The starting design is an 81-residue minibinder whose two helices lie across a glyoxalase-like domain protein from the Terrabacteria group. Every structure here is a computed model, and every statement about binding is a prediction drawn from such models, with nothing measured.

Target sequence: MSEPTPAPVNTVTWWELPVTDLDQAKSFYGAVFGWTFTPFGEGYEGILNGSEMIGGLWQAPELAPSDGIRVYVNVADLEATLAAAEAAGGTVRNTREEVGGDMGWWAQIVDPGGRLVGLCTDNAAA

Starting binder sequence: SRKEELERRLERYKELHVEAVATFKPVRTESRRTLGDDEAERVLAPHRARKASIMSRYARVYRELVEEEAAQRRRRGGGPQ

Predicted complex (target, then binder):
Amino acid sequence: MSEPTPAPVNTVTWWELPVTDLDQAKSFYGAVFGWTFTPFGEGYEGILNGSEMIGGLWQAPELAPSDGIRVYVNVADLEATLAAAEAAGGTVRNTREEVGGDMGWWAQIVDPGGRLVGLCTDNAAA
Amino acid sequence: SRKEELERRLERYKELHVEAVATFKPVRTESRRTLGDDEAERVLAPHRARKASIMSRYARVYRELVEEEAAQRRRRGGGPQ
């Protein structure tokens, strides 16, 4: 199998921030954190902290109040995580679905405060 | 070579991500125009997950490439050329 090194478990594996002015955002985050940026097509930038690619910055034509940082946490056992989320006072927004192209599975939970959190795993259901 | 293999994988993930973004943007525009916020987000969720999965894999391969390039420089830096 030629898969990359597995992502750390229970750790954010990707996040994205939509912005309406991409150049302004790049200047701001570059100045504050020293981040640099590499393009992934029109209007999407990978964010680098040194040699580590940490997340995505992309241009949206507009932002609604519901737009914000979207995070995805890599988990070992997706179903156990969903059950734990419900036991802890959250809700399951959707259960396991395929990403497509043999790129694993995803799901979503909502915490007790209403925050949406994405989940992903490379592990098939038990 | 390992470096060349890593570079090919990075290029493939980049191509997939460009396609995923190109698909995502018009779906976001249309679903936000025609649906309520919750319904629009349910439509967008699989597209967002696909973009994130591609980039997560890209980032991991990118780290491997950086490490391989550093290793190659150490091997070549030990010689005069």
């Amino acid at each position: 199998m030629s898969e990359p090194t597995p992502a750390p478990v229970n750790t954010v594996t990707w996040w994205e921030l939509p912005v309406t002015d991409l150049d302004q955002a790049k200047s701001f985050y570059g100045a504050v954190f020293g981040w640099t940026f590499t393009p992934f097509g029109e209007g999407y930038e990978g964010i680098l902290n040194g040699s580590e690619m940490i997340g995505g910055l992309w241009q949206a034509p507009e932002l609604a109040p519901s737009d914000g940082i979207r995070v995805y946490v890599n988990v070992a056992d997706l179903e156990a995580t969903l059950a734990a989320a419900e036991a802890a006072g959250g809700t399951v927004r959707n259960t396991r679905e395929e990403v497509g192209g043999d790129m694993g599975w995803w799901a979503q939970i909502v915490d007790p405060g209403g925050r949406l959190v994405g989940l992903c795993t490379d592990n098939a259901a038990a | 070579s390992r470096k060349e293999e890593l570079e090919r994988r990075l290029e493939r993930y980049k191509e997939l991500h460009v396609e995923a973004v190109a698909t995502f943007k018009p779906v976001r525009t249309e679903s936000r125009r025609t649906l309520g916020d919750d319904e629009a987000e349910r439509v967008l969720a699989p597209h967002r997950a696909r973009k994130a999965s591609i980039m997560s894999r890209y980032a991991r391969v990118y780290r491997e490439l950086v490490e391989e390039e550093a290793a190659q420089r150490r091997r070549r830096g030990g010689g005069p050329q």

Helix 2 of the binder makes most of the contacts, running from the target's Arg93 and Trp106, past Trp14 and Met103, to Met53 and Ser51. Helix 1 lies alongside it, covering the target's Phe40, Tyr44 and Trp58 and reaching the loop that carries Asp67. Each design below is made from the best one so far, called the parent, and is compared with it.

## Design 1: T29A

Thr29, in the binder's helix 1, has no lasting contact with the target. Set against the parent, the T29A variant is predicted to be an equivalent binder. Ala29 also stays clear of the target, so trimming this side chain probably removes nothing the interface uses. The mutation is not kept.

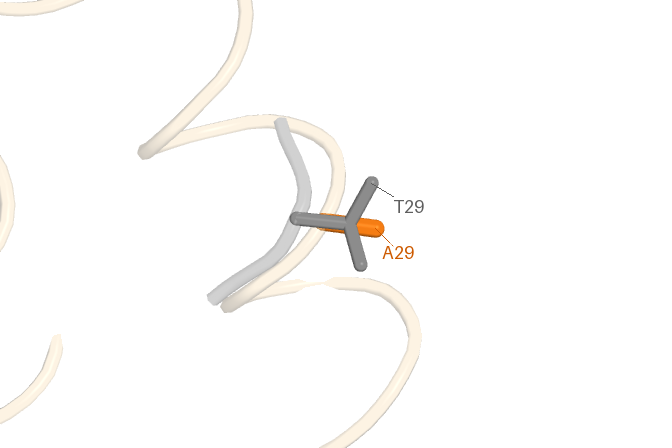
T29A, with no target residue near enough to draw; close-ups show the old side chain in gray, the new one in orange and target residues in blue. Dashes in these pictures mark polar contacts in a single prediction; some don't hold up in repeat predictions, and the text doesn't count them.

## Design 2: A45H

Ala45, in helix 2, rests against the target's Trp106. A45H is predicted to reduce affinity. The histidine touches more of the target, reaching Arg93, Trp106 and Leu116 and hydrogen bonding to Gln108, but the binder's Arg42 stops packing against Arg93. A likely reading is that the ring crowds a spot where a methyl group lets the helix sit close. Additional contacts need not mean a better fit, and Ala45 stays.

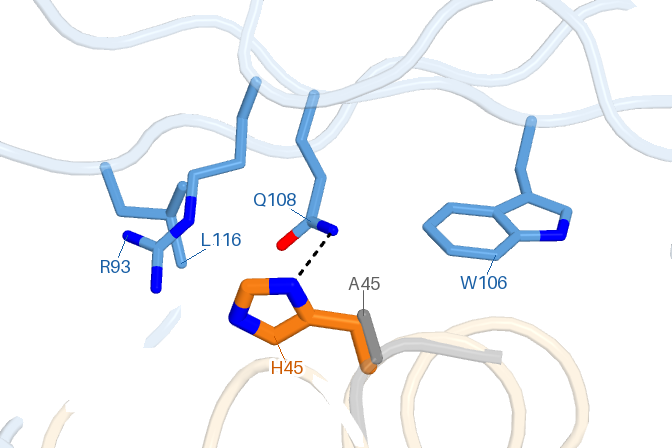
A45H with the target's Arg93, Trp106, Gln108 and Leu116.

## Design 3: E41Q+M55P

In helix 2, Glu41 forms a salt bridge with the target's Arg70, and Met55 lies among the target's Trp14, Phe40 and Tyr44. With E41Q+M55P in the binder, predicted affinity falls sharply. Gln41 keeps a hydrogen bond to Arg70 but lacks the charge. Pro55 touches the same aromatic rings, while the binder's Ala52 and Ser53 lose contacts with the target's Trp14 and Met103, respectively. Proline has no backbone NH for helical hydrogen bonding and may distort this central stretch, although the pair does not reveal each mutation's share. Both are dropped.

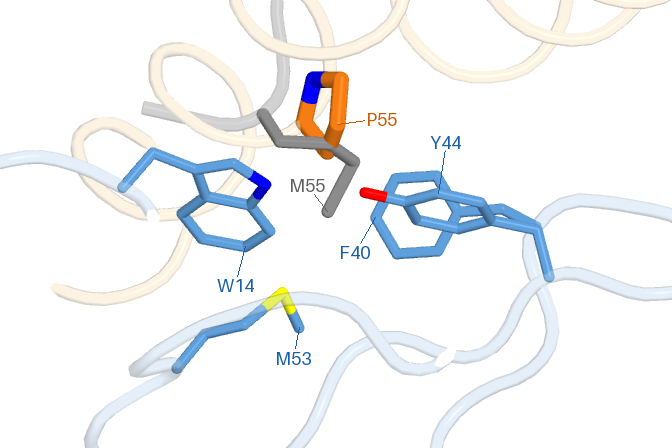
M55P with the target's Trp14, Phe40, Tyr44 and Met53.

## Design 4: V66I

Val66, in helix 2, touches the target's Ser51 at the edge of the interface. The model flags V66I as a possible affinity gain. Ile66 touches the same serine, and in helix 1 Arg9 and His17 gain contacts with the target's Met1 and Phe40. Similar His17 contacts appear in designs 1 and 2 without benefit, so the contacts offer no clear explanation. This design becomes the parent.

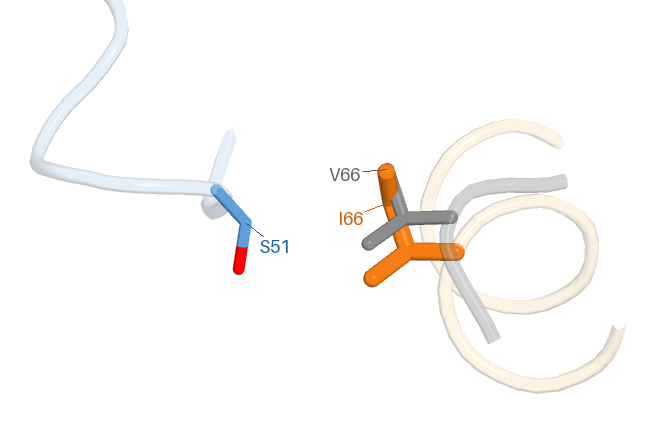
V66I beside the target's Ser51.

## Design 5: L16E

Leu16, in helix 1, makes no persistent contact with the target. Under L16E, predicted binding is essentially unaffected. Glu16 only grazes the target's Met103, so its charge probably stays exposed to solvent, where it neither helps nor hinders. The parent keeps leucine.

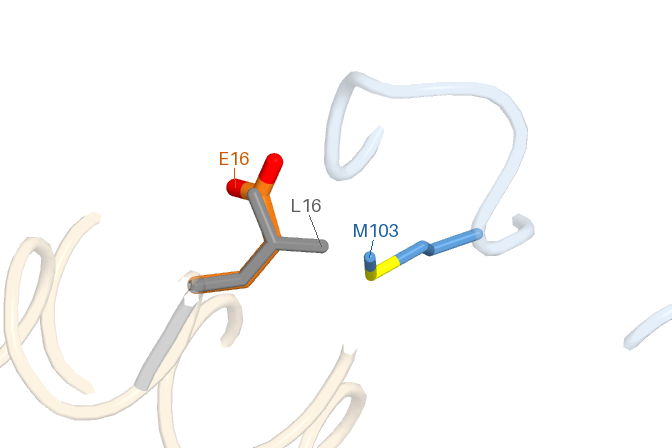
L16E near the target's Met103.

## Design 6: R32S

Arg32, in helix 1, forms salt bridges with the target's Glu62 and Asp67. With R32S made, the parent is predicted to remain the better binder. Ser32 makes no lasting contact, and the binder's Arg28 loses its hydrogen bond to the backbone of the target's Glu62. Serine is short and neutral, and presumably cannot hold this acidic loop as a long, positive side chain does. Arginine is retained.

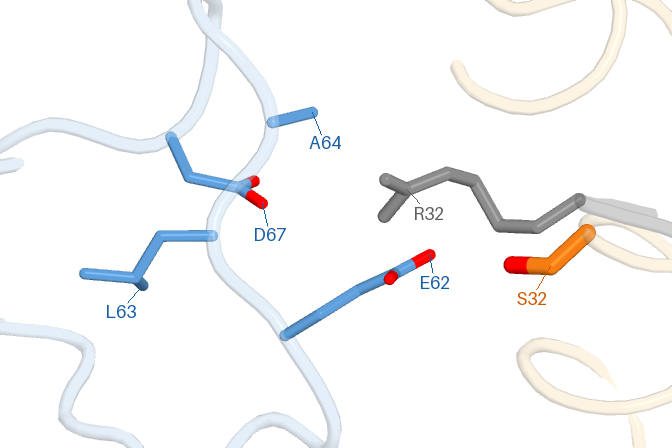
R32S with the target's Glu62, Leu63, Ala64 and Asp67.

## Design 7: I66N

The binder's Ile66 sits against the target's Ser51. The I66N variant is expected to bind about as well as the parent. Asn66 replaces the packing with a hydrogen bond to the backbone of that serine. Since a polar residue serves as well as isoleucine, the gain in design 4 is unlikely to reflect a need for hydrophobicity here. Ile66 remains.

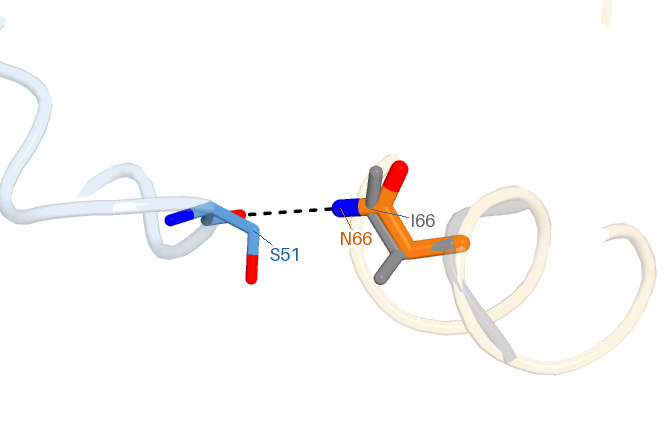
I66N beside the target's Ser51.

## Design 8: K25P

Lys25, in helix 1, hydrogen bonds to the backbone of the target's Glu42. K25P is predicted to lower affinity relative to the parent. Pro25 makes no lasting contact, and one turn along the helix Arg28 lets go of the target's Trp58 and the backbone of Glu62. The spread of these losses suggests that proline disturbs the helix as well as removing a hydrogen bond. The mutation is discarded.

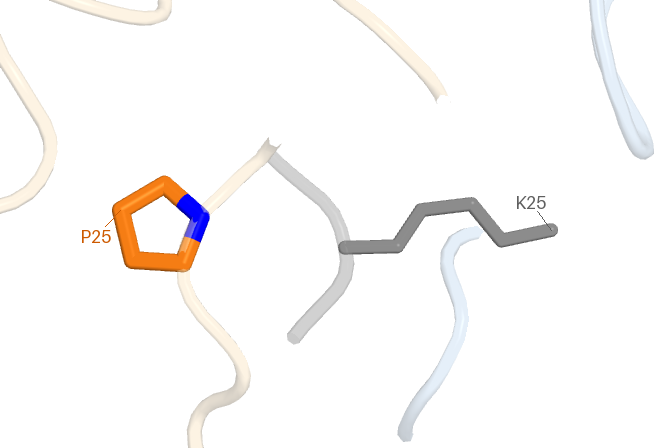
K25P, with the old binder laid onto the new pose and no target residue near enough to draw.

## Design 9: R28Y+R50L

Arg28, in helix 1, lies against the target's Trp58, hydrogen bonds to the backbone of Glu62, and forms salt bridges with Glu62 and Asp67. Arg50, in helix 2, touches the target's Val99 and hydrogen bonds to the backbone of Gly100. When R28Y+R50L is introduced, predicted affinity rises.

Tyr28 packs against the target's Trp58, Pro61 and Asp67, and hydrogen bonds to Asp67 and the Glu62 backbone. Leu50 keeps only the Val99 contact. The binder's Arg32 and Asp37 also gain contacts along the target's loop from Ala64 to Ser66. Tyrosine plausibly suits its site by offering both a flat ring and a polar tip, while leucine is a natural partner for valine. Neither mutation is tried alone, so the credit belongs to the pair, and both are carried into the new parent.

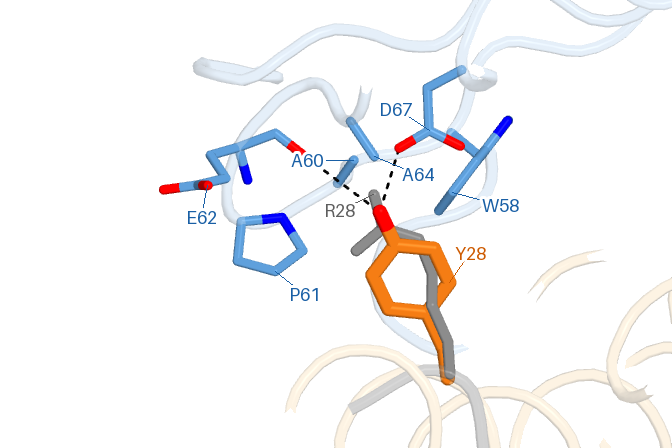
R28Y with the target's Trp58, Ala60, Pro61, Glu62, Ala64 and Asp67.

## Design 10: S56A

Ser56, in helix 2, touches the target's Thr13 and hydrogen bonds to it. The prediction for S56A is little or no change in affinity. Ala56 keeps the packing without the hydrogen bond. The hydroxyl thus appears dispensable, perhaps because bonding to Thr13 is worth little more than bonding to water. The parent is unchanged.

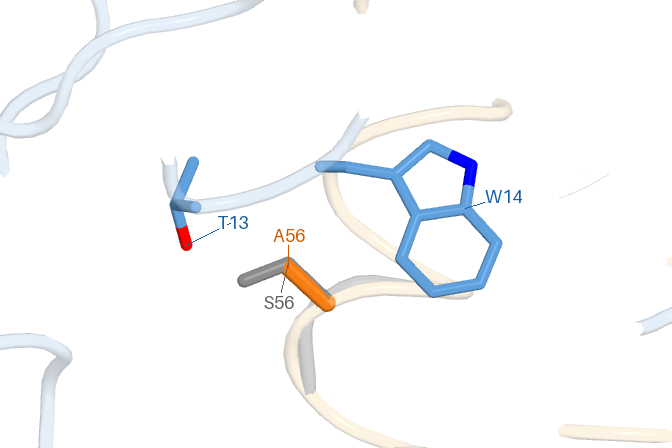
S56A with the target's Thr13 and Trp14.

## Design 11: V21Y

Val21, in helix 1, contacts the target's Gly41 and Tyr44. Under V21Y, modelled binding stays about the same. Tyr21 extends to the target's Gly43 and Trp58 and hydrogen bonds to the Gly43 backbone, but the binder's Glu41 loses its hold on the target's Ser66. There is evidently room for a ring, though its gains may be offset elsewhere. Valine stays.

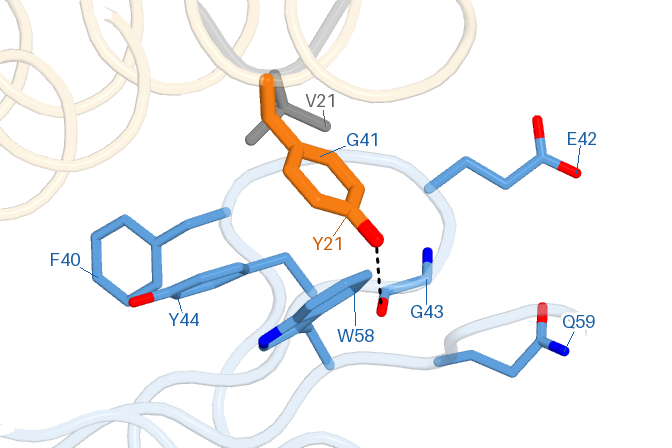
V21Y with the target's Phe40 through Tyr44, Trp58 and Gln59.

## Design 12: R60W

Arg60, in helix 2, meets the target's N-terminal segment, touching Pro4 and Ala7 and hydrogen bonding to the backbone of Thr5. With R60W, the design is predicted to match the parent. Trp60 exchanges those contacts for packing against the target's Pro6. A terminal loop may be flexible enough to accommodate very different side chains without rewarding any of them. The mutation is not adopted.

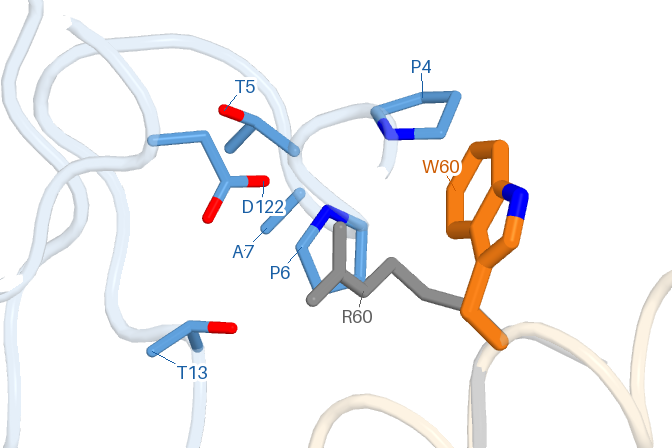
R60W with the target's Pro4 through Ala7, Thr13 and Asp122.

## Design 13: K51M+R60A

Lys51, in helix 2, forms a salt bridge with the target's Glu16 and touches Tyr44, while the binder's Arg60 lies along the target's N-terminal segment. The K51M+R60A variant is predicted to be an equivalent binder to the parent. Met51 just brushes the target's Glu16, and Ala60 retains only the contact with Pro4. Unless the two effects cancel, neither positive side chain seems to contribute much. Neither mutation is kept.

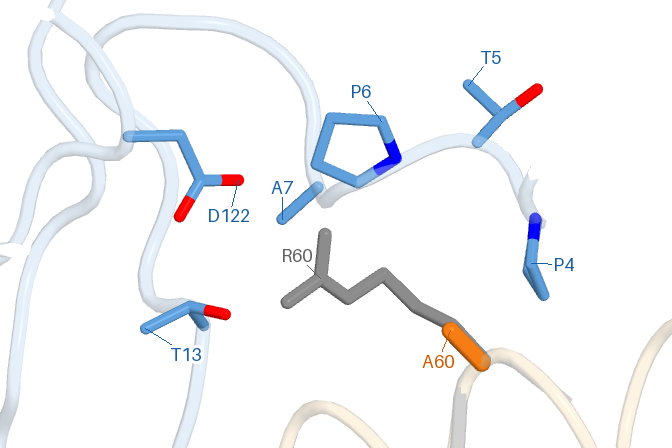
R60A with the target's Pro4 through Ala7, Thr13 and Asp122.

## Design 14: I54K+R60M

Ile54, in helix 2, packs against the target's Met103, and the binder's Arg60 again starts beside Pro4, Thr5 and Ala7 of the target. I54K+R60M is predicted to reduce affinity greatly. Lys54 still touches Met103, and Met60 lies against the target's Pro4 and Pro6. Because position 60 tolerates both tryptophan and alanine, suspicion falls on the lysine, which brings a charge to a nonpolar contact. That remains an inference, since I54K is not tested alone. The parent stands.

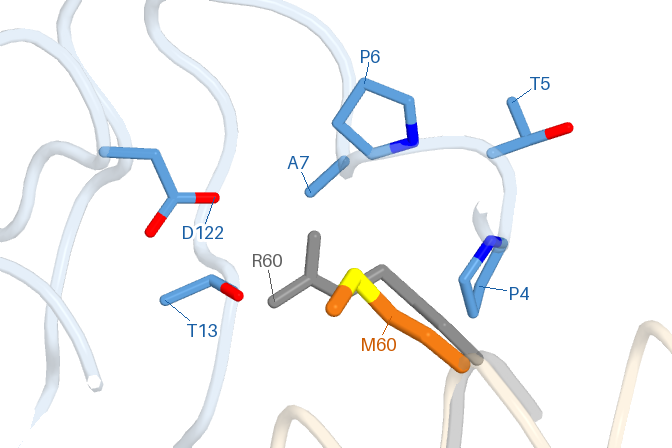
R60M with the target's Pro4 through Ala7, Thr13 and Asp122.

## Design 15: Y13F+R32E

In helix 1, Tyr13 touches the target's Met1. The binder's Arg32 now packs against the target's Ala64, hydrogen bonds to Ser66 and forms a salt bridge with Asp67. With Y13F+R32E in place, predicted affinity drops steeply. Phe13 keeps the Met1 contact, but Glu32 puts a negative charge near Asp67, and the binder's Tyr28 and Asp37 lose contacts with the same loop. Repulsion is the likely main cause, consistent with design 6, though a contribution from Y13F cannot be excluded. Both mutations are set aside.

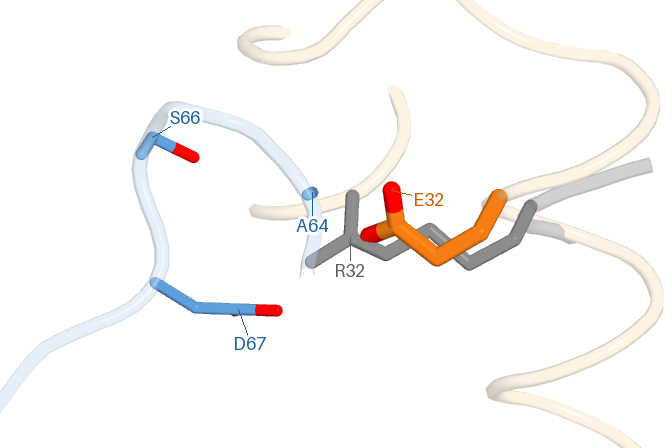
R32E with the target's Ala64, Ser66 and Asp67.

## Design 16: R32Y

The binder's Arg32 again begins in contact with the target's Ala64, Ser66 and Asp67. The model flags R32Y as a possible affinity loss. Tyr32 preserves the packing against Ala64 but neither polar interaction, and farther along helix 1 His17 and Val21 lose contact with the target's Phe40 and Gly41. Bulk alone apparently cannot replace arginine. Together, the serine, glutamate and tyrosine variants point to a need for positive charge near the target's Asp67, and Arg32 stays.

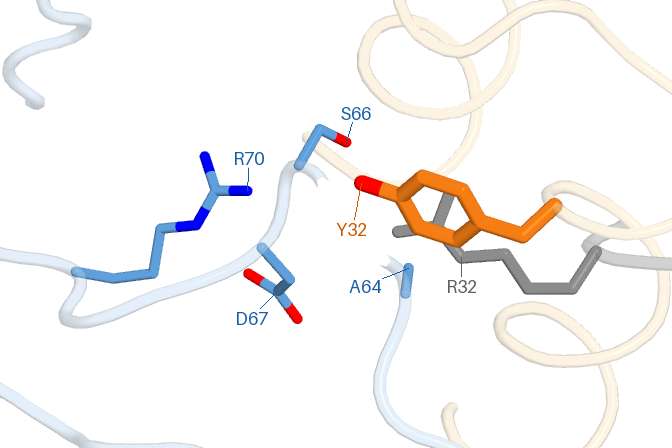
R32Y with the target's Ala64, Ser66, Asp67 and Arg70.

## Design 17: R48Y

Arg48, in helix 2, forms a salt bridge with the target's Asp67 but also lies against the target's Arg70, a like charge. Under R48Y, predicted binding is better. Tyr48 packs against the target's Trp58 and Arg70, and the backbone of the binder's Ala49 gains a hydrogen bond to the target's Tyr72. A neutral ring probably relieves the repulsion while giving both tryptophan and arginine a favorable surface. The lost salt bridge may be affordable because the binder's Arg32 still pairs with Asp67. This design becomes the parent.

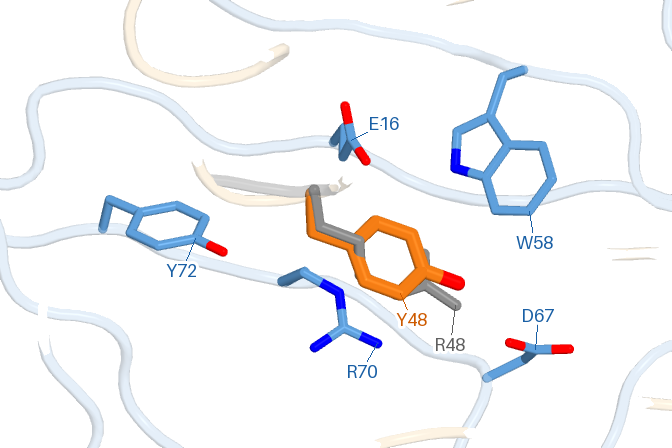
R48Y with the target's Glu16, Trp58, Asp67, Arg70 and Tyr72.

## Design 18: P46D

Pro46, in helix 2, rests on the target's Trp106. With P46D, the parent is expected to be matched as a binder. Asp46 makes only glancing contact with the ring. The binder's Ala45 and Ala49 continue to cover that tryptophan, which may be why the proline can be spared. The mutation is not carried forward.

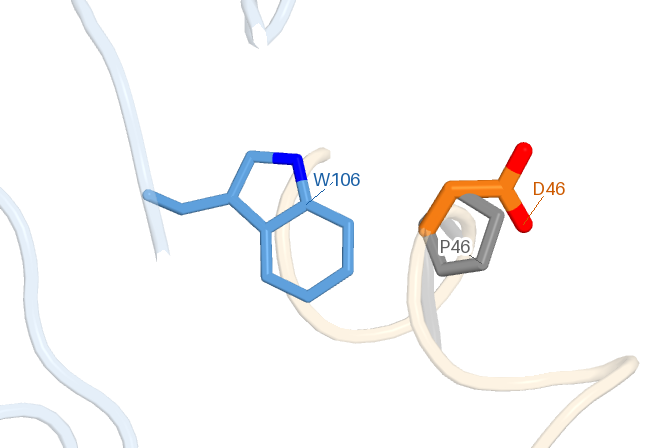
P46D near the target's Trp106.

## Design 19: I54V

The binder's Ile54 lies against the target's Met103. Set against the parent, the I54V variant is predicted to bind equally well. Val54 maintains the contact with one carbon fewer. Taken with design 14, this suggests that nonpolar character matters more here than exact size. Isoleucine is retained.

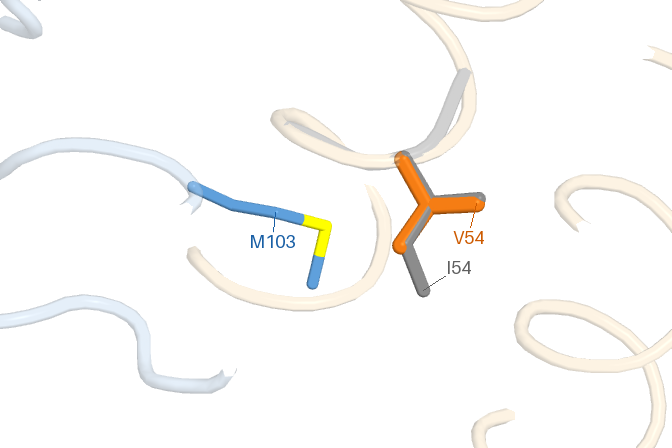
I54V beside the target's Met103.

## The final design

The best design overall is design 17, which carries R28Y+R48Y+R50L+V66I. It is predicted to bind far better than the starting design, and its interface is modelled with confidence.

Final binder sequence: SRKEELERRLERYKELHVEAVATFKPVYTESRRTLGDDEAERVLAPHYALKASIMSRYARVYRELIEEEAAQRRRRGGGPQ

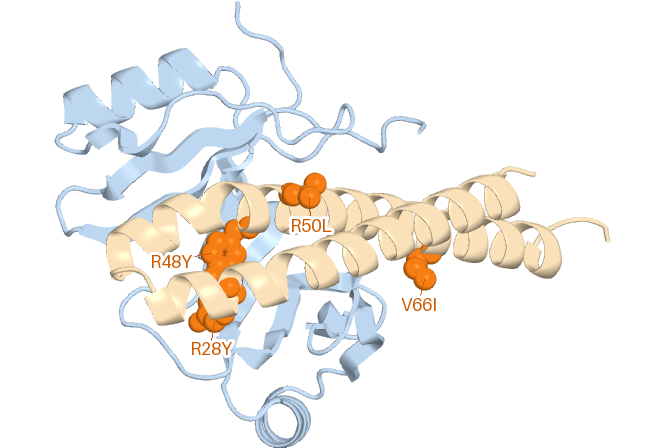
The final complex, with the target in pale blue, the binder in pale orange and the side chains that differ from the start as orange spheres.

## What the target wants

The predictions favor a binder that covers the target's exposed aromatic residues closely. Binder Met55 lies among the target's Trp14, Phe40 and Tyr44, while Ala45 and Ala49 sit on Trp106, with alanine preferred to histidine at 45. Nonpolar residues at binder positions 50 and 54 meet the target's Val99 and Met103. Tyrosines at binder positions 28 and 48 both pack against the target's Trp58, although the benefit of Tyr28 is seen only together with Leu50.

Charge is favored selectively. Arginine at binder position 32, facing the target's Asp67, is predicted to outperform every replacement tried, whereas position 48, beside the target's Arg70, does better with a neutral ring. Binder positions 16, 21, 29, 46, 56 and 60, and probably 51, leave room for variation, and at 66 either isoleucine or asparagine serves.

The predictions argue against proline at binder position 25, extra bulk at 45 and loss of the positive charge at 32. On the less direct evidence of paired mutations, they also discourage proline at 55, lysine at 54 and, at 32, an acidic residue facing the target's acidic loop.